# A nanobody against a ribbon-helix-helix protein

The starting design was a 119-residue nanobody modelled against a largely helical surface of a ribbon-helix-helix domain-containing protein from Pseudomonadota. All structures and changes in binding were computed, not measured.

Target: MLKKSVIIAGRHNTSISIEREFYDELLAVCRERNISLNALVTEIDSARGGENNLSAAVRIYILQYLKNKIPG

Starting design: QWQLVESGGGLVQAGGSLRLSCTASGFPVRHHGMGWYRQTAGNEREWVAFILPVGFPNYADSVKGRFTISRDNAKNTVYLQMNSLKPEDTAVYYCATIRHEGDDPSFYWGQGTPVTVSS

In silico complex, binder last:
Amino acid sequence: MLKKSVIIAGRHNTSISIEREFYDELLAVCRERNISLNALVTEIDSARGGENNLSAAVRIYILQYLKNKIPG
Amino acid sequence: QWQLVESGGGLVQAGGSLRLSCTASGFPVRHHGMGWYRQTAGNEREWVAFILPVGFPNYADSVKGRFTISRDNAKNTVYLQMNSLKPEDTAVYYCATIRHEGDDPSFYWGQGTPVTVSS
């Protein structure tokens, strides 16, 4: 379990606690989209209205992103 | 330069429908998360809906089942279809995206379009 500090627009500093495998995929998305980690996490937070449990939202986002890349 | 221009607001009776549009300039909406927020006088802006570049729209509980966010990448435009409108939906509606500048993301806002729902 990794704990990473992130900056959320409108919610300054916070942290996420996620497994290394999810964190590695999050960084891969950042490279693919040419977007910073903080900007990506802000997008994920915004897509659920800034409700609690941001770490869970990140995991769900990664699952959705990967499923969207698989044809069929 | 980035620009977000909202339109489609106005006066409507309760139970009615409106479709808001947000046309972006300076960046393609297909690569950005896009959202709608609303604000009444003296209050903070309230999240309404948000859609990620890959889709997956989400909504505030207060509008679920009544509002639909969608995107037309060819027109560089995001929509908010508002059905079954209530007086409580009266607000100025703002389109927004997240602007990434290195490690300091910030919200980028349109000027807003006012919506009044009369009883």

Numbering runs sequentially along each chain and follows no antibody scheme. In the binder's CDR2, F50 lay against target S46 and A47, and L52 against target E43, A47 and Y61. CDR3 covered target A9 and the stretch from I35 to S46. The CDR1 backbone hydrogen-bonded to target R33 and E43, while framework W47 rested on target R48 and G49. Each step mutated the parent, meaning the best design up to that point.

## The three loops around target I35 to A47

In step 1, there was reason to expect that H100->D made binding much weaker. In the parent, this CDR3 histidine leaned on target I35, but the variant could not be placed reliably. A short, charged side chain may have been a poor substitute for that packing in this setting. The parent was kept.

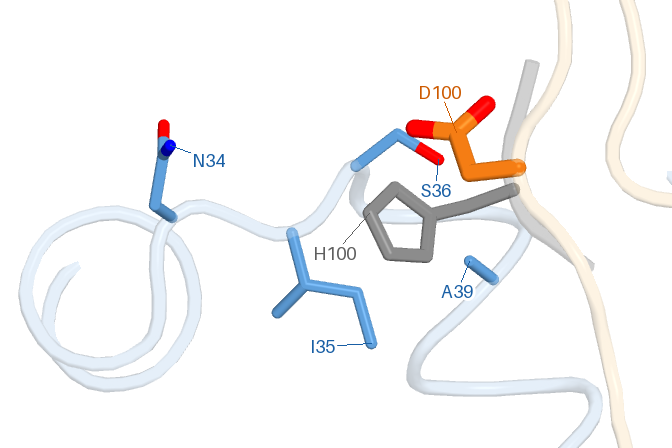
H100->D laid onto the parent's pose, with the old side chain gray, the new one orange and target N34, I35, S36 and A39 blue. Here and below, any dashes link polar atoms that lie close in one sampled model; the text follows the consensus of the predictions, so the two can differ.

Step 2 combined G33->K, F50->T and P53->E, and the predicted effect was strongly unfavorable. The backbone of binder G33 had bonded to target E43, while binder F50 covered target S46 and A47 and binder P53 touched target R33. No dependable pose emerged. Crowding by lysine or loss of either ring could have outweighed any attraction from the new charges, and the set was dropped.

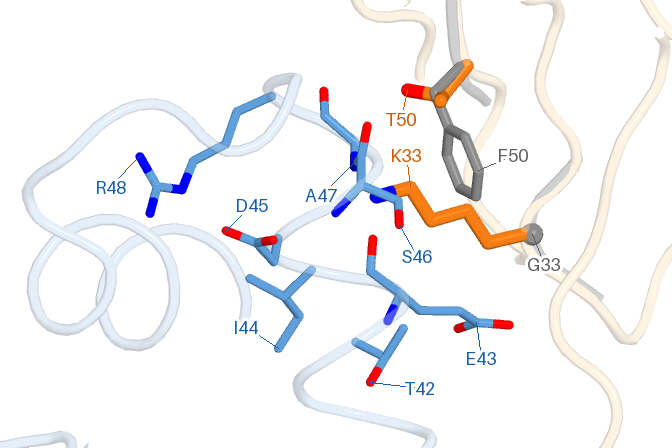
G33->K and F50->T overlaid on the parent's pose, beside target T42 through R48.

The step 3 variant, carrying P53->R, I98->N and S106->R, showed greatly reduced binding in the prediction and was discarded. Its position on the target was uncertain. Judging from the parent, arginine at 53 would have faced the like charge of target R33, and asparagine would have replaced a nonpolar CDR3 contact with target T42 and E43. Binder S106 had only grazed target A9.

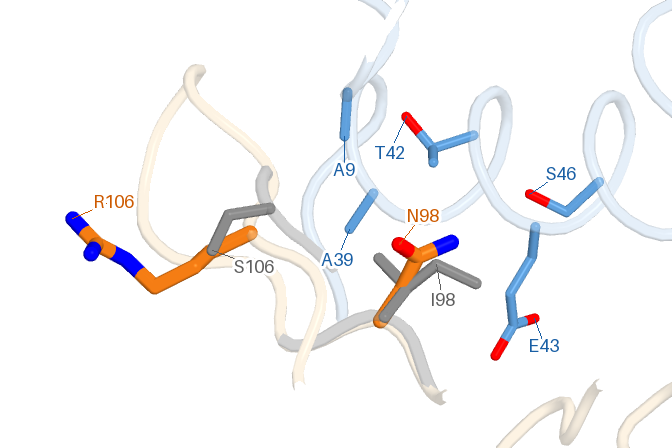
I98->N and S106->R laid onto the parent's pose, near target A9, T42 and E43.

In the model for step 4, F50->Y appeared to leave the binder far worse at binding. The mutation added just a hydroxyl to the ring over target S46 and A47, yet no convincing complex resulted. A buried hydroxyl needs a partner, and this parent's surroundings may not have let it reach one. Phenylalanine stayed.

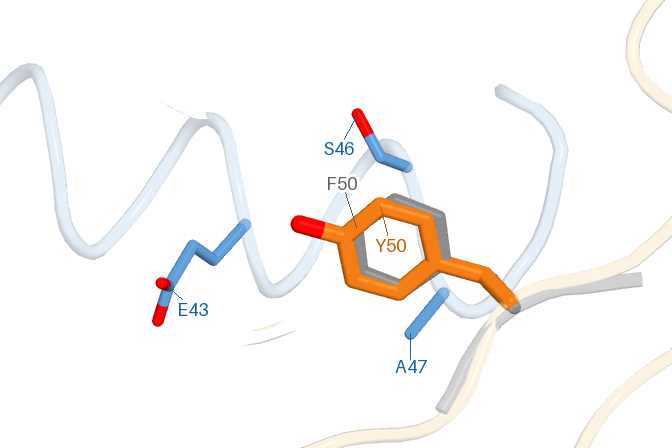
F50->Y beside target E43, S46 and A47.

Step 5, comprising G33->N, L52->E and F56->L, was a large predicted loss and was not retained. It altered the binder glycine that bonded to target E43, the leucine against target E43, A47 and Y61, and the ring on target Q64. Repulsion between binder E52 and target E43 was plausible, but the variant had no trustworthy pose in which to check it.

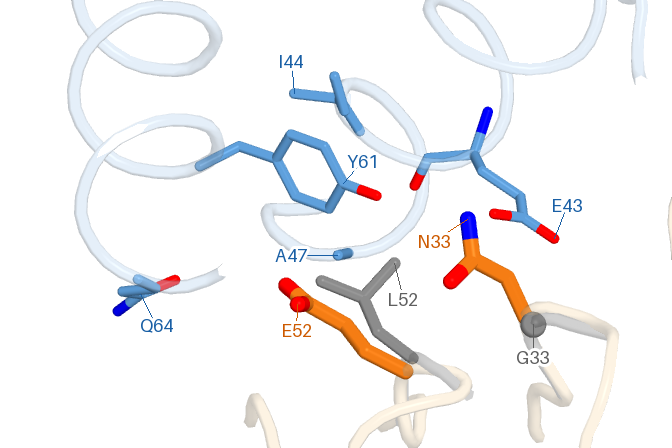
L52->E and G33->N overlaid on the parent's pose, near target E43, A47 and Y61.

Introduced into the parent in step 6, N58->D, I98->V and S106->E produced a steep loss in computed binding and were set aside. Binder N58 had hydrogen-bonded to the backbone of target A47, and binder I98 had rested on target T42 and E43. Aspartate lacks an amide's donor, valine has less reach, and glutamate would have brought charge near target A9. With the pose unresolved, any of these might have mattered.

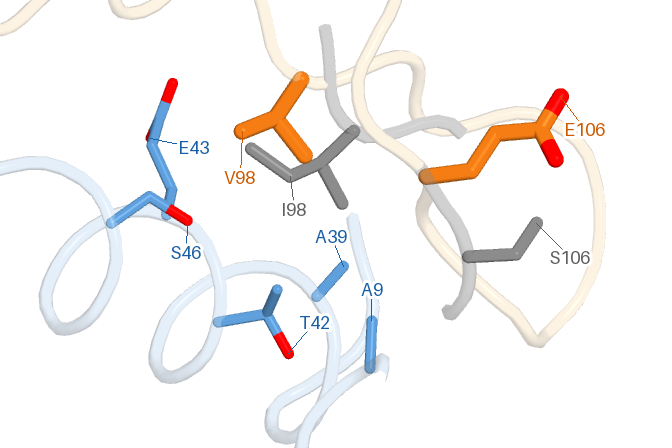
I98->V and S106->E with target A9, A39, T42, E43 and S46.

In step 7, there was reason to expect that F50->Y, L52->Y and H100->D together made binding stronger. Binder Y50 kept the contact with target A47 and exchanged S46 for E43, to which it hydrogen-bonded. Binder Y52 lay against target E43 and Y61, giving up A47. Binder D100 left target I35 to touch A39 and bond to the side chain and backbone of S36, donors well suited to a carboxylate.

Elsewhere, framework Y37 gained a bond to target S46, binder W47 reached target A47, and binder F56 reached target Y61. The bond from binder H31 to target R33 disappeared, as did the contact of binder P105 with target A9. Because F50->Y and H100->D had each fared badly alone, the mutations probably depended on one another, although L52->Y was never isolated. This variant became the parent.

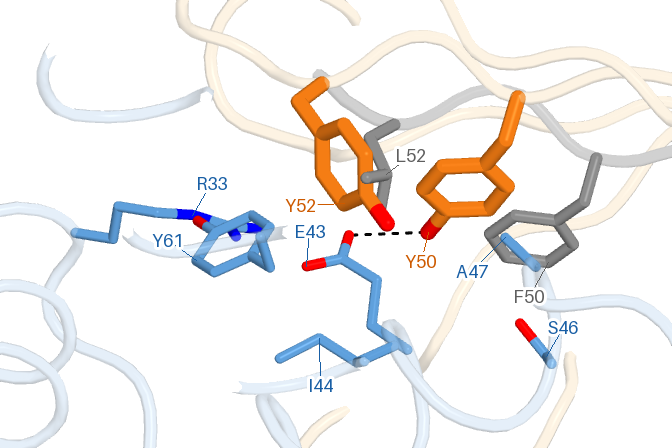
L52->Y and F50->Y among target E43, S46, A47 and Y61.

## CDR3 near target N38 and CDR2 near target E43

For D103->Y, in step 8, the computed effect on binding was essentially null. Aspartate and tyrosine alike only brushed target N38, suggesting that this CDR3 side chain was too peripheral for its chemistry to matter much. The parent stood.

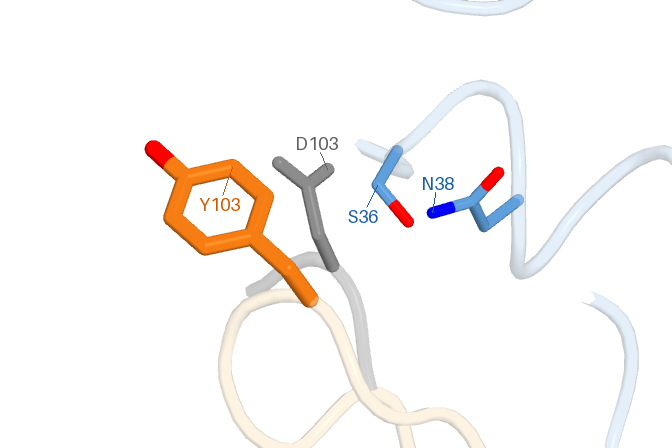
D103->Y near target S36 and N38.

The step 9 variant, with P53->E, N58->V and D103->Q, showed sharply reduced predicted binding and was rejected. No reliable pose was found. It removed the rigid proline beside target R33 and the amide that bonded to the backbone of target A47. Either seemed a likelier cause than the change at binder 103, which had scarcely met target N38 and had tolerated tyrosine.

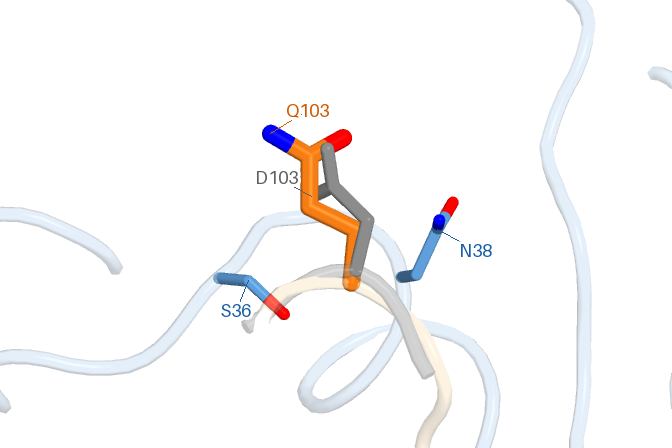
D103->Q laid onto the parent's pose, beside target S36 and N38.

As modelled in step 10, Y50->F appeared to leave the binder much worse at binding. The reversion removed the hydroxyl that bonded to target E43, and the complex was no longer well defined. Read alongside step 4, this implied that the preferred ring depended on its company: phenylalanine with binder L52 and H100, tyrosine with Y52 and D100. Y50 was retained.

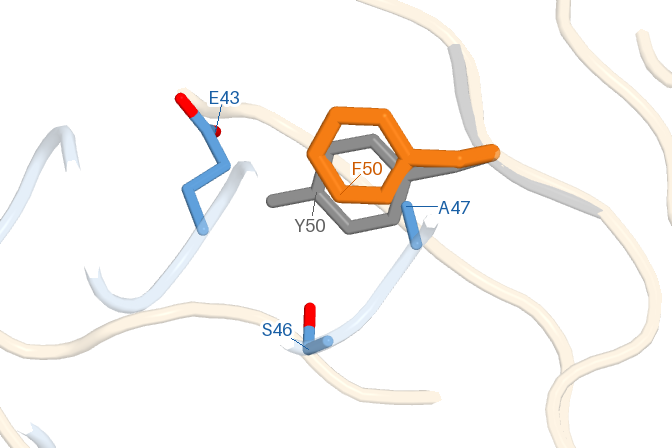
Y50->F overlaid on the parent's pose, with target E43, S46 and A47.

## The edges at target Y65 and A9

Step 11, which joined V54->H, S106->W and F107->L, was a predicted gain and supplied the next parent. In CDR2, H54 kept valine's contact with target Y65 and added a backbone hydrogen bond to target N68. In CDR3, W106 hardly touched target A9, just as serine had, and L107 kept target S46 while releasing A9 and T42. Binder Y37 gained a bond to the backbone of target S46, and binder D103 engaged target S36 and N38, while binder D100 lost its bond to the S36 backbone. The step could not assign credit to any one mutation.

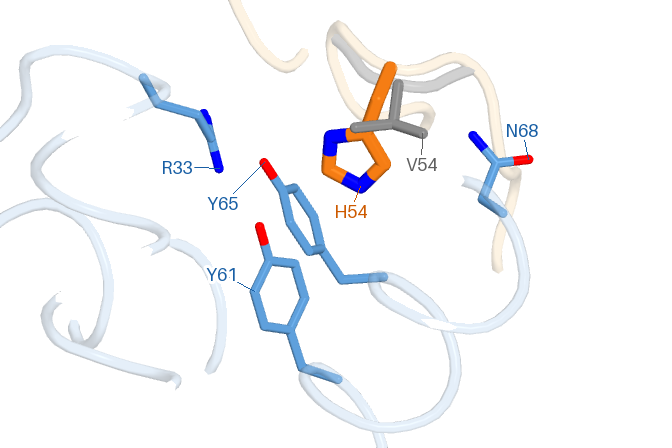
V54->H with target R33, Y61, Y65 and N68.

Introduced into this parent in step 12, H54->Q produced no appreciable change in predicted binding. Glutamine preserved the packing against target Y65 and the backbone bond to target N68, and binder Y37 settled against target S46. The histidine ring therefore seemed dispensable, though it stayed in the parent.

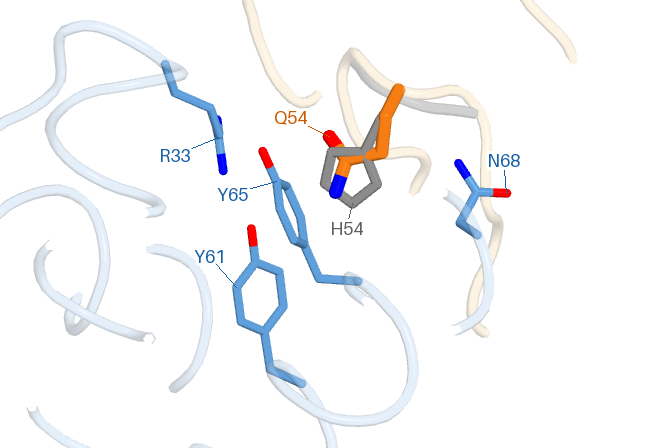
H54->Q beside target R33, Y61, Y65 and N68.

In step 13, there was reason to expect that W106->S strengthened binding. Neither residue did more than skim target A9, so local contacts did not explain the result. The loop may have settled differently: binder D100 regained the backbone of target S36, the binder G102 backbone bonded to target N38, and binder P105 traded target A39 for I7. Binder D103 let go of target S36 and N38. Serine was carried forward, and the gain in step 11 now appeared to belong to V54->H, F107->L or both.

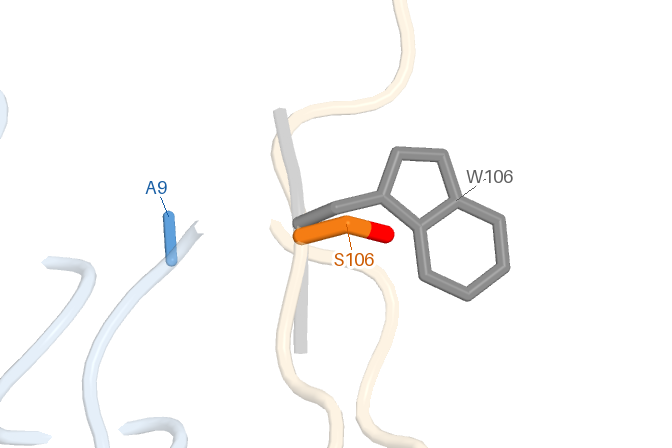
W106->S next to target A9.

Step 14 applied H54->Q to the new parent, and the predicted effect was again about null. Glutamine touched target R33 as well as Y65, but the backbone bond to target N68 was absent. These changes may have offset each other, and histidine remained.

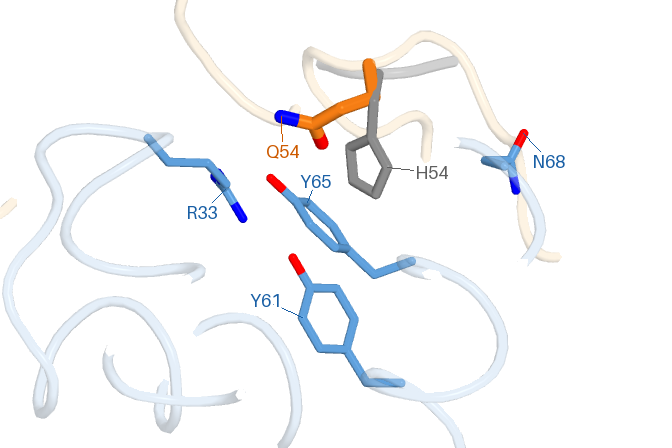
H54->Q among target R33, Y61, Y65 and N68.

## CDR2 over target E43 and Y61

The Y50->W variant of step 15 showed reduced binding in the model. Tryptophan still bonded to target E43 and lay against E43 and A47. Binder G33 gained a backbone bond to target E43 and binder P105 touched target A39, but framework Y37 lost its bond to the target S46 side chain. The larger ring may have disturbed the neighboring fit, and tyrosine was kept.

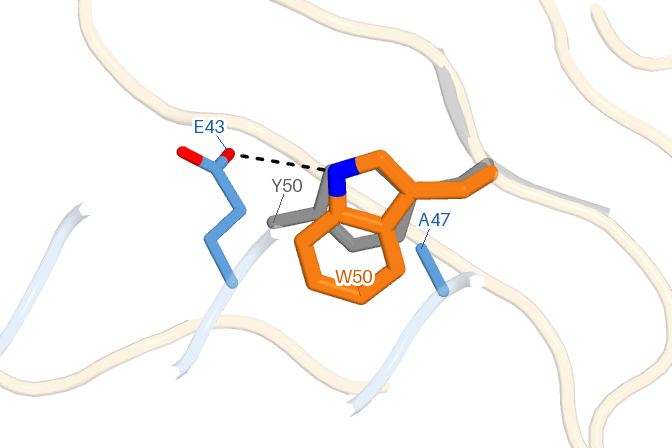
Y50->W against target E43 and A47.

In the model for step 16, Y52->L, P53->D and D103->Y appeared to leave the binder far worse at binding. In the parent, Y52 met target E43 and Y61, P53 met target R33, and D103 now met target I7. The variant had no credible pose and was dropped. Since D103->Y had been neutral in an earlier parent, suspicion fell mainly on the CDR2 mutations.

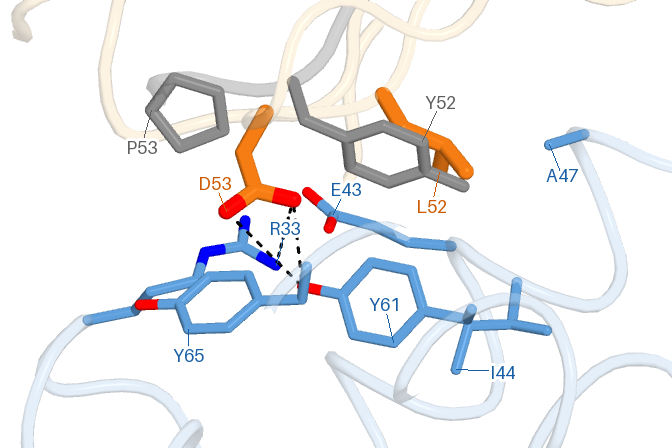
Y52->L and P53->D near target R33, E43, Y61 and Y65.

Step 17, Y52->R, was a large loss for predicted binding. Arginine might in principle have paired with target E43, but the variant could not be positioned with confidence. A flexible, charged chain probably could not reproduce tyrosine's packing against target E43 and Y61. The parent was unchanged.

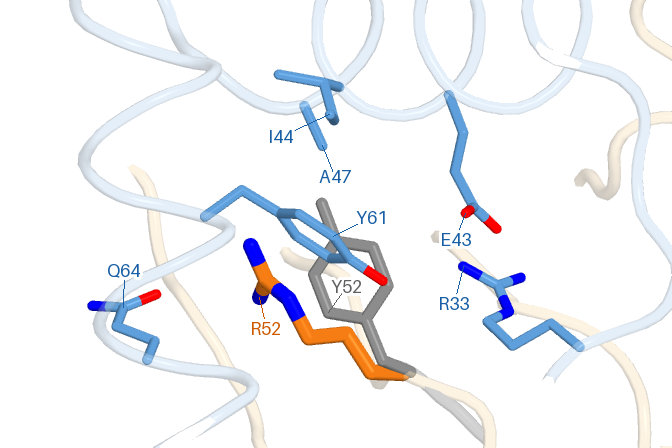
Y52->R laid onto the parent's pose, near target R33, E43 and Y61.

## The interface as a whole

The best design came from step 13 and carried F50->Y, L52->Y, V54->H, H100->D and F107->L. Its predicted binding was far better than that of the starting design, although its modelled interface was only moderately certain.

Final design: QWQLVESGGGLVQAGGSLRLSCTASGFPVRHHGMGWYRQTAGNEREWVAYIYPHGFPNYADSVKGRFTISRDNAKNTVYLQMNSLKPEDTAVYYCATIRDEGDDPSLYWGQGTPVTVSS

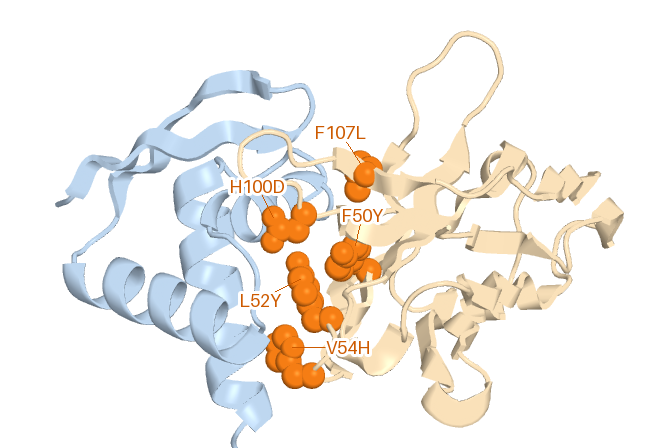
The final complex, with the target pale blue, the binder pale orange and side chains that differ from the start as orange spheres.

The predictions favored binder Y50, Y52 and D100 as a set: a ring donating a hydrogen bond to target E43, a ring lying against target E43 and Y61, and a carboxylate accepting bonds from target S36. Around them, nonpolar binder P53, F56, I98, P105 and L107 supplied packing, and framework Y37 and W47 held target S46 through G49. Binder D104 formed a salt bridge with target R11, while binder D61 sat near the like charge of target E51, but neither was varied.

At the edges, the predictions accepted histidine or glutamine at binder 54 against target Y65, and preferred serine to tryptophan at 106. They disfavored phenylalanine or tryptophan at 50 once the set was in place, arginine at 52, and either Y50 or D100 introduced alone. Every variant that replaced binder G33, P53, N58 or I98 also fared badly, though always alongside other mutations, so keeping those residues was the cautious reading.